User: A lone methionine sits among leucines and an isoleucine in a helical site that also carries acidic and basic side chains. The target is an ATP-binding protein from Bacillota, possibly just one domain of it, and the binder is a nanobody.

Target sequence: METVSLVIPSDPKYVTTLRLVTASIARKMGFDIEAVDDLRVCVSEAVNYLFPFNDQIQVKFSEEEDRIVITIIAKAPFDDSKEGRLHRMIMESLLDGVEDREDGLVLSKGL

Starting nanobody: DVQLVESGGGLVQPGGSLRLSCAASESPLGIYLMAWYRQGPGEQRELVAVILTSGITLYADSVKGRFTISRDNAKNMVYLLMSNLRPEDTAVYYCNRLNDDPWGQGTQVTVSS

The predicted pose of the binder on its target:
Amino acid sequence: METVSLVIPSDPKYVTTLRLVTASIARKMGFDIEAVDDLRVCVSEAVNYLFPFNDQIQVKFSEEEDRIVITIIAKAPFDDSKEGRLHRMIMESLLDGVEDREDGLVLSKGL
Amino acid sequence: DVQLVESGGGLVQPGGSLRLSCAASESPLGIYLMAWYRQGPGEQRELVAVILTSGITLYADSVKGRFTISRDNAKNMVYLLMSNLRPEDTAVYYCNRLNDDPWGQGTQVTVSS
Repeated sequence: METVSLVIPSDPKYVTTLRLVTASIARKMGFDIEAVDDLRVCVSEAVNYLFPFNDQIQVKFSEEEDRIVITIIAKAPFDDSKEGRLHRMIMESLLDGVEDREDGLVLSKGL
Repeated sequence: DVQLVESGGGLVQPGGSLRLSCAASESPLGIYLMAWYRQGPGEQRELVAVILTSGITLYADSVKGRFTISRDNAKNMVYLLMSNLRPEDTAVYYCNRLNDDPWGQGTQVTVSS
């Protein structure tokens, strides 16, 4: 599939839009209901964690083989945030990959 | 979505224990990732504990070893057992589906001698 990209303001009201887009893409790729819900939650966790540091956030959806790859382009804190640790543990419990980058976060899950 | 009612808060001495309860009127809570959050005076709401649909529990570092999240699917309840409470645990506690709206009114926990 081609890359789908979304840019949202850092405003909680747009998190619902992001969850709907995530669910739609994941269902089209063949993820089951539980996996779709896990992906929706993880995208929400990531952007809510990033909101305080950014005026807007870009989210890219792509497919690598049988994996969904969600790339979140945003400024993240360089210092270890105690608030961020729990959010990351949640994502790591639900996804196959959670990778921090200086310019954001990459989430992935296999079919 | 789901209306959530938190209860069980109150005034407690340092070192004490308290059990918070979360009830839903519309949907089974057991099909959701459920969480407890808290908001102290002048602070942003922070995630405290999460229970996954698998039953795995995760905690913020500040409460690990002292707080226990649990659920009872037969009663459609989620709980937060708080032990060895400290003044810094003073906050309004909220239960919600992880990263979802709307929020309930919360339940106040005050830890003071």

With residues numbered sequentially along each chain, not by an antibody scheme, how should I read the outcomes?

Advisor: Every structure and every effect on binding is a computed judgment of the interface, not a measurement. Each round makes a substitution in the template, the best design so far, and is compared with it.

User: What does isoleucine in place of Asn99, in the binder's CDR3, do?

Advisor: Predicted affinity is far lower. Asn99 hydrogen-bonds to the target's Glu45 and Asn48, rests against Ser44 and reaches Arg19 through its backbone. The variant cannot be placed reliably, but a branched hydrocarbon probably suits this polar spot poorly.

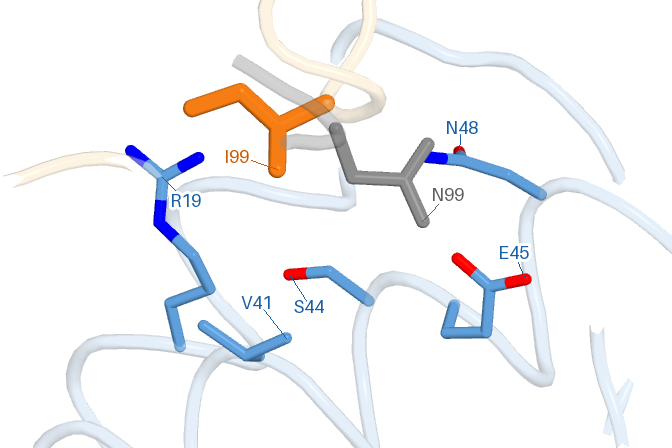
Isoleucine (orange) in place of Asn99 (gray), with target residues in blue, including Arg19, Ser44, Glu45 and Asn48. These views use one predicted model apiece and draw its polar contacts as dashes; only those that persist from model to model count as bonds in the text.

User: And glutamine in place of Asn99?

Advisor: It is predicted to weaken binding, and its pose is uncertain. Glutamine keeps the amide but adds a carbon, which may overshoot the partners asparagine reaches in this template.

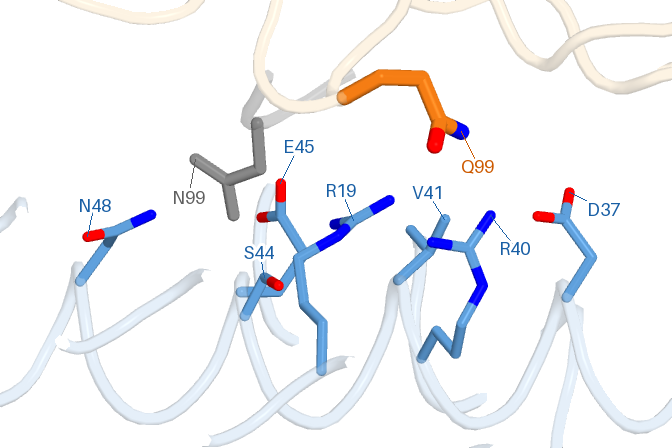
Glutamine in place of Asn99, laid onto the earlier pose, near target Arg19, Ser44, Glu45 and Asn48.

User: What about leucine in place of Tyr59, in CDR2?

Advisor: The variant is inferior by the score. Tyr59 only grazes the target's Leu86, and no dependable pose emerges with leucine, so contacts do not explain the loss.

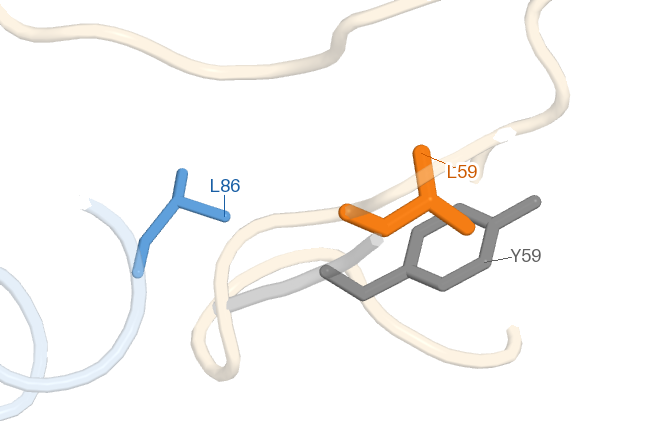
Leucine in place of Tyr59, beside target Leu86.

User: And aspartate in place of Tyr59?

Advisor: Predicted affinity is lower, again with no trustworthy pose. Since both a greasy and a charged replacement lose ground, tyrosine's ring may help support the nanobody's own structure.

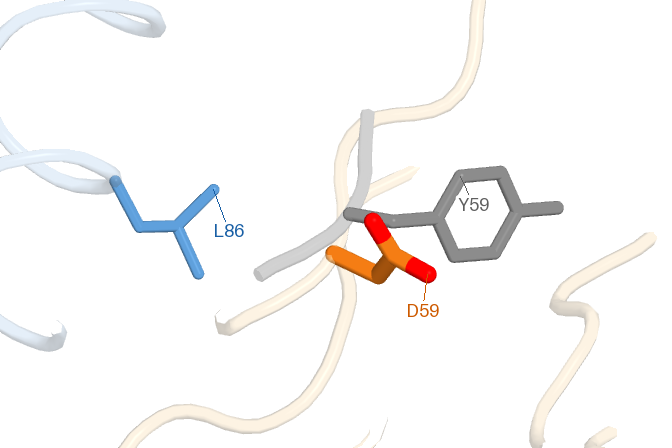
Aspartate in place of Tyr59, beside target Leu86.

User: How does arginine in place of Thr53, in CDR2, fare?

Advisor: It is predicted to strengthen binding, and this design becomes the template. Threonine hardly reaches the target's Glu34. Arginine lies against it, hydrogen-bonds to its backbone and forms salt bridges with Glu34, Asp37 and Asp38, so a long, positive side chain appears to suit this acidic patch. Elsewhere, binder Asp61 meets target Lys82 and binder Asp100 pairs with target Arg40, while binder Asn99 loses its hydrogen bond to Glu45.

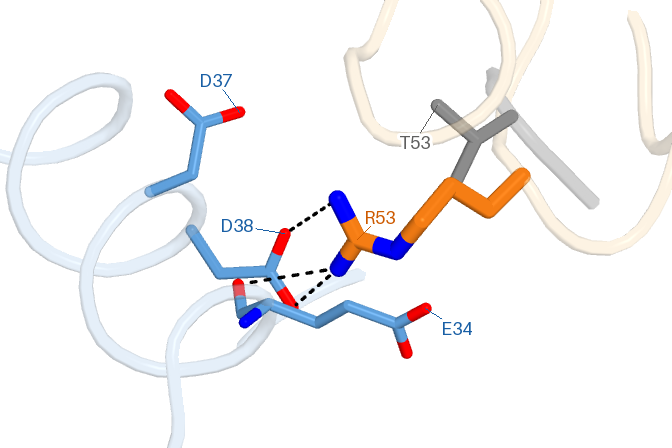
Arginine in place of Thr53, with target Glu34, Asp37 and Asp38.

User: What happens next door, with proline in place of Leu52?

Advisor: Predicted affinity drops. Leucine leans on the target's Leu94, whereas proline holds no consistent contact. The lost hydrophobic contact may be responsible, and proline could also strain the CDR2 backbone.

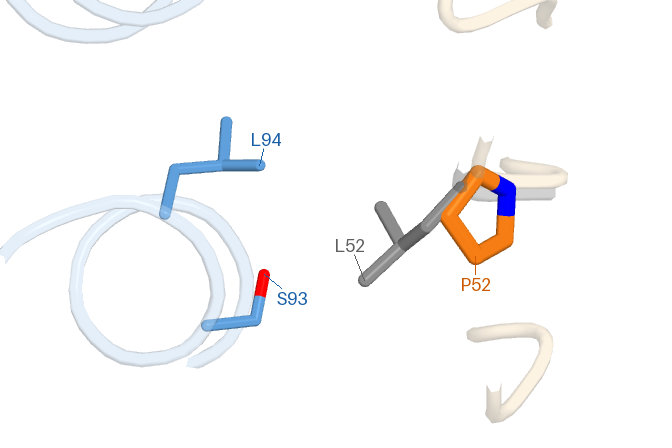
Proline in place of Leu52, with target Ser93 and Leu94.

User: What about phenylalanine in place of Tyr59?

Advisor: Predicted affinity is about the same, so the template keeps tyrosine. Either ring just brushes the target's Leu86, and a new hydrogen bond from binder Asp101 to target Thr16 brings no clear benefit. The hydroxyl looks dispensable, which fits the idea that the ring is what matters.

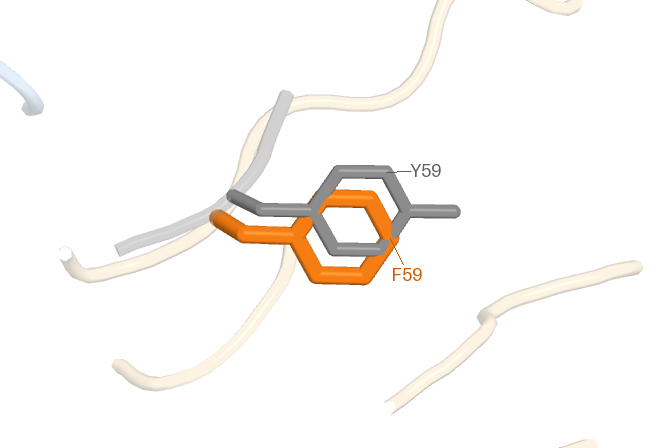
Phenylalanine in place of Tyr59, with no target residue close enough to draw.

User: And asparagine in place of Leu58, also in CDR2?

Advisor: That is predicted to weaken binding. Leucine sits against the target's Met89 and Ile90, while asparagine touches Leu86 and Met89 and leaves Ile90. Binder Arg53 also loses its hydrogen bond to the Glu34 backbone. A polar amide is probably a poor cover for this oily surface.

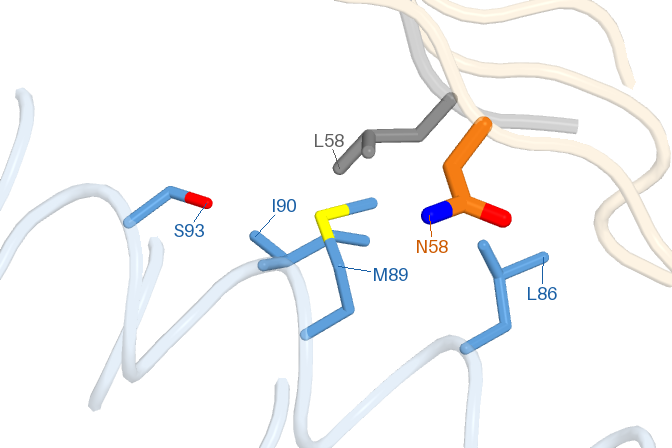
Asparagine in place of Leu58, with target Leu86, Met89, Ile90 and Ser93.

User: What does glutamine in place of Asp101 do in CDR3?

Advisor: It is level with the template by the score and is not kept. Aspartate skims the target's Thr16 and Arg19, and glutamine skims only Thr16. With such light contact, the charge seems to matter little in this template.

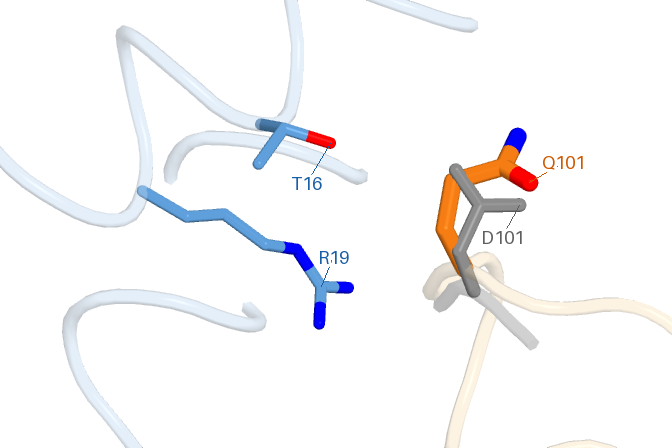
Glutamine in place of Asp101, with target Thr16 and Arg19.

User: With Arg53 present, how does glutamine in place of Asn99 fare?

Advisor: This time predicted binding is essentially unchanged, and asparagine stays. Here Asn99 holds only a backbone hydrogen bond to the target's Arg19, while glutamine bonds to Asp37 and Arg40 instead. Binder Asp61 gains contact with target Arg85, and binder Arg97 is no longer near the like-charged target Arg40. Asparagine's side chain is less engaged than in the starting design, so there may be less to lose.

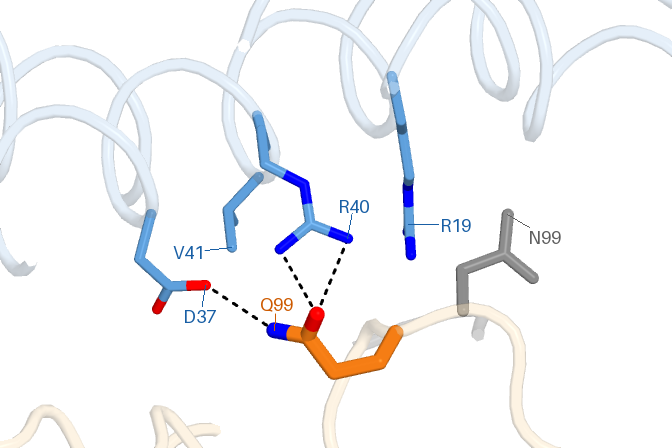
Glutamine in place of Asn99, with the old binder laid onto the new pose, near target Arg19, Asp37, Arg40 and Val41.

User: And threonine in place of Asn99?

Advisor: Predicted affinity holds roughly steady, and the template stands. The backbone bond to target Arg19 fades to a glancing touch, and binder Arg53 loses its salt bridge to Glu34. In possible compensation, binder Asp61 settles against target Arg85 and binder Arg97 is clear of target Arg40.

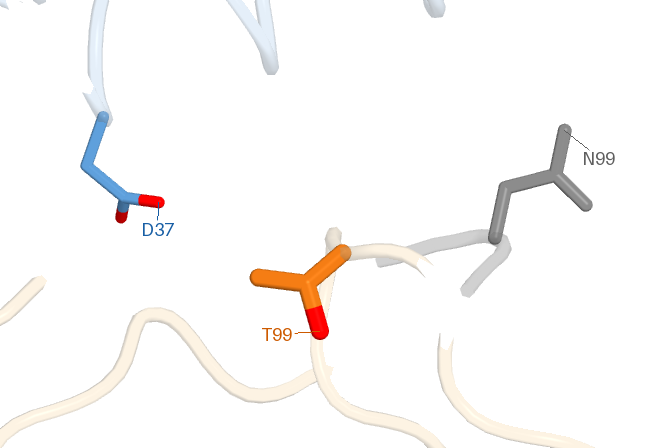
Threonine in place of Asn99, with the old binder laid onto the new pose, near target Asp37.

User: What about histidine in place of Asn99?

Advisor: It roughly ties by the score and is not carried forward. The backbone bond to target Arg19 survives. Binder Asp100 loses a salt bridge to that arginine, while binder Arg97 again avoids target Arg40. This template seems tolerant of different polar side chains at position 99.

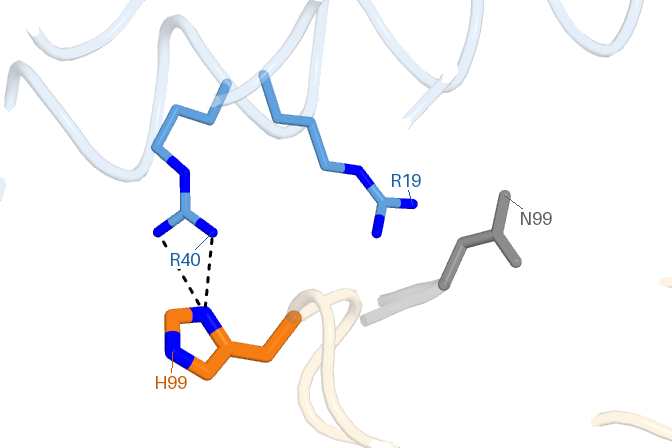
Histidine in place of Asn99, with the old binder laid onto the new pose, near target Arg19 and Arg40.

User: In CDR1, what comes of histidine in place of Leu33?

Advisor: Predicted affinity is higher, and His33 joins Arg53 in the template. Histidine keeps leucine's contact with the target's Leu94 and adds a hydrogen bond to Asp38, so a polar ring plausibly suits this border between oily and acidic surfaces.

Binder Arg97 also gains a salt bridge to target Asp37, and binder Asn99 engages target Ser44 and the Val41 backbone. Against that, binder Arg53 loses its bond to the Glu34 backbone, and binder Asp100 its salt bridge to Arg19.

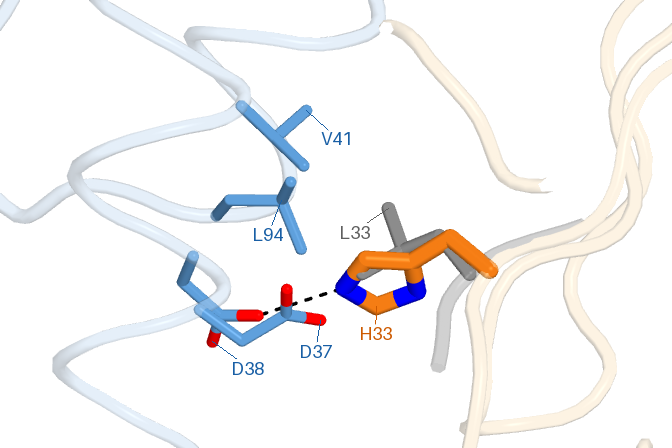
Histidine in place of Leu33, with target Asp37, Asp38, Val41 and Leu94.

User: On that template, what does aspartate in place of Asn99 do?

Advisor: It is superior by the score and is carried forward. Like asparagine, it touches the target's Ser44, bonds to Asn48 and reaches Arg19 through its backbone. It gives up hydrogen bonds to Glu45 and the Val41 backbone, but adds one to Ser44 and one from its own backbone to Arg40. The backbone of binder Leu98 also bonds to Arg40, and binder Asp61 rests on target Arg85.

Aspartate does lie against the like-charged Glu45. Its asparagine-like size and the rearranged hydrogen bonds presumably outweigh that repulsion.

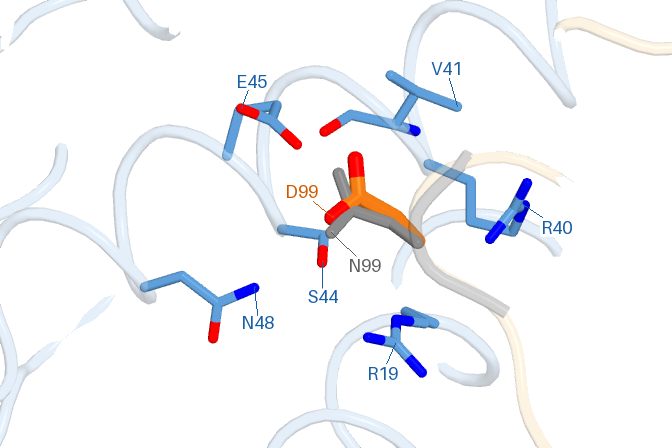
Aspartate in place of Asn99, with target Arg19, Arg40, Ser44, Glu45 and Asn48.

User: How does phenylalanine in place of Tyr59 fare in this setting?

Advisor: The round brings no appreciable change in predicted binding, and tyrosine remains. Tyrosine lightly touches the target's Leu86 and Met89, and phenylalanine only Leu86. Once more the hydroxyl seems to contribute little.

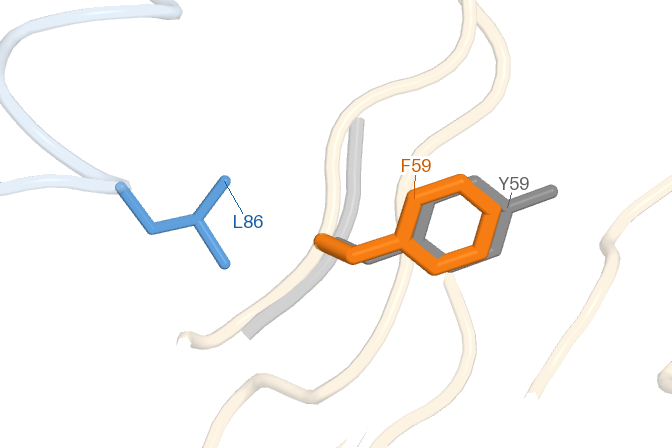
Phenylalanine in place of Tyr59, beside target Leu86.

User: What about valine in place of Leu98, in CDR3?

Advisor: Binding is predicted to weaken. Valine keeps the backbone bond to the target's Arg40 and the contact with Val41 but no longer meets Ile90, suggesting that leucine's extra length is needed to span the two. Binder Asp99 loses its bond to Ser44, and binder Asp61 its close fit against Arg85. In the framework, Leu47 gains contact with target His87, while Glu46 approaches the like-charged target Glu83.

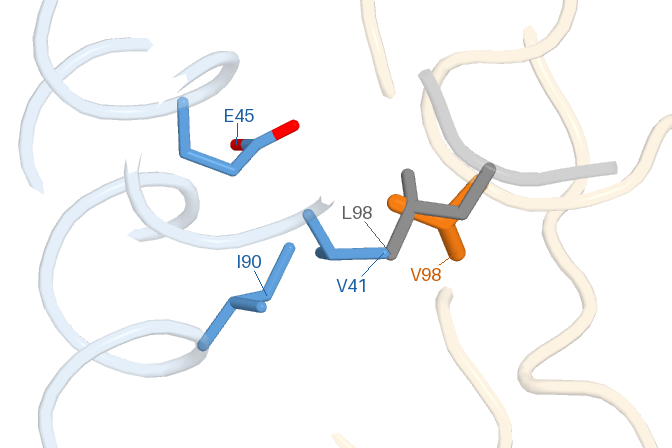
Valine in place of Leu98, with target Val41, Glu45 and Ile90.

User: And glutamate in place of Val50, in CDR2?

Advisor: The variant is far inferior by the score. Valine presses against the target's Ile90, and with glutamate no reliable pose is found. A likely cause is the cost of burying a charge against a hydrophobic surface.

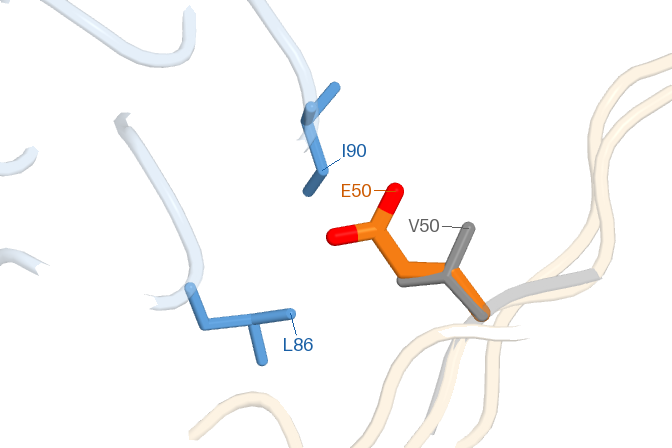
Glutamate in place of Val50, laid onto the earlier pose, with target Leu86 and Ile90.

User: What does valine in place of His33 do?

Advisor: Predicted affinity is much lower. Valine still touches the target's Leu94 but cannot hydrogen-bond to Asp38 with its side chain. Binder Asp99 also loses its bond to Ser44, and binder Asp61 its close fit against Arg85. Both leucine and valine trail histidine here, which suggests that the polar contact matters.

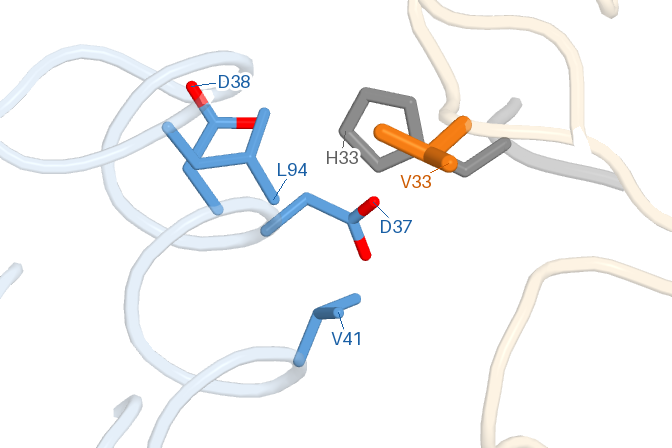
Valine in place of His33, with target Asp37, Asp38, Val41 and Leu94.

User: Which design is best overall?

Advisor: The one with histidine in place of Leu33, arginine in place of Thr53 and aspartate in place of Asn99. Its predicted affinity is far higher than the starting nanobody's, and its interface is modelled with confidence.

Final sequence: DVQLVESGGGLVQPGGSLRLSCAASESPLGIYHMAWYRQGPGEQRELVAVILRSGITLYADSVKGRFTISRDNAKNMVYLLMSNLRPEDTAVYYCNRLDDDPWGQGTQVTVSS

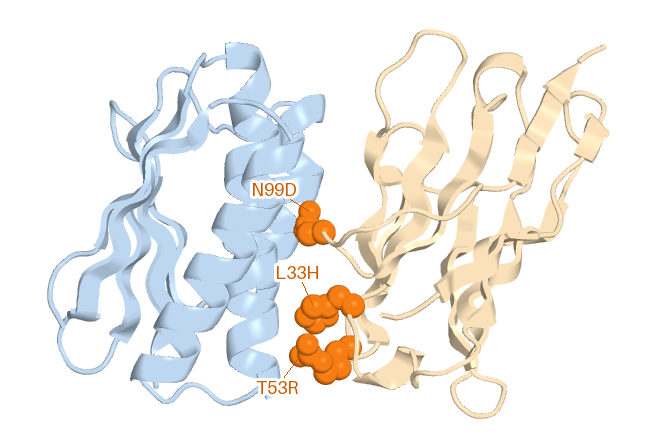
The whole final complex, with the target pale blue, the binder pale orange and the substituted His33, Arg53 and Asp99 as orange spheres.

User: What does this target want from a binder?

Advisor: The predictions favor positive charge and hydrogen-bond donors facing the target's Glu34, Asp37 and Asp38. The binder supplies these with arginine at 53 and histidine at 33, alongside Arg97. Over the target's Val41, Met89, Ile90 and Leu94, they favor hydrophobic side chains with enough reach: valine at binder position 50 and leucine at 52, 58 and 98. At 99, a short polar residue, preferably aspartate, fits beside target Ser44 and Asn48. Binder Leu47 and Asp61 also contact the target, though like Arg97 they are untested by substitution.

The predictions also favor keeping an aromatic ring at binder position 59. They argue against glutamate at 50, proline at 52, asparagine at 58, valine at 33 or 98, and a branched hydrocarbon such as isoleucine at 99.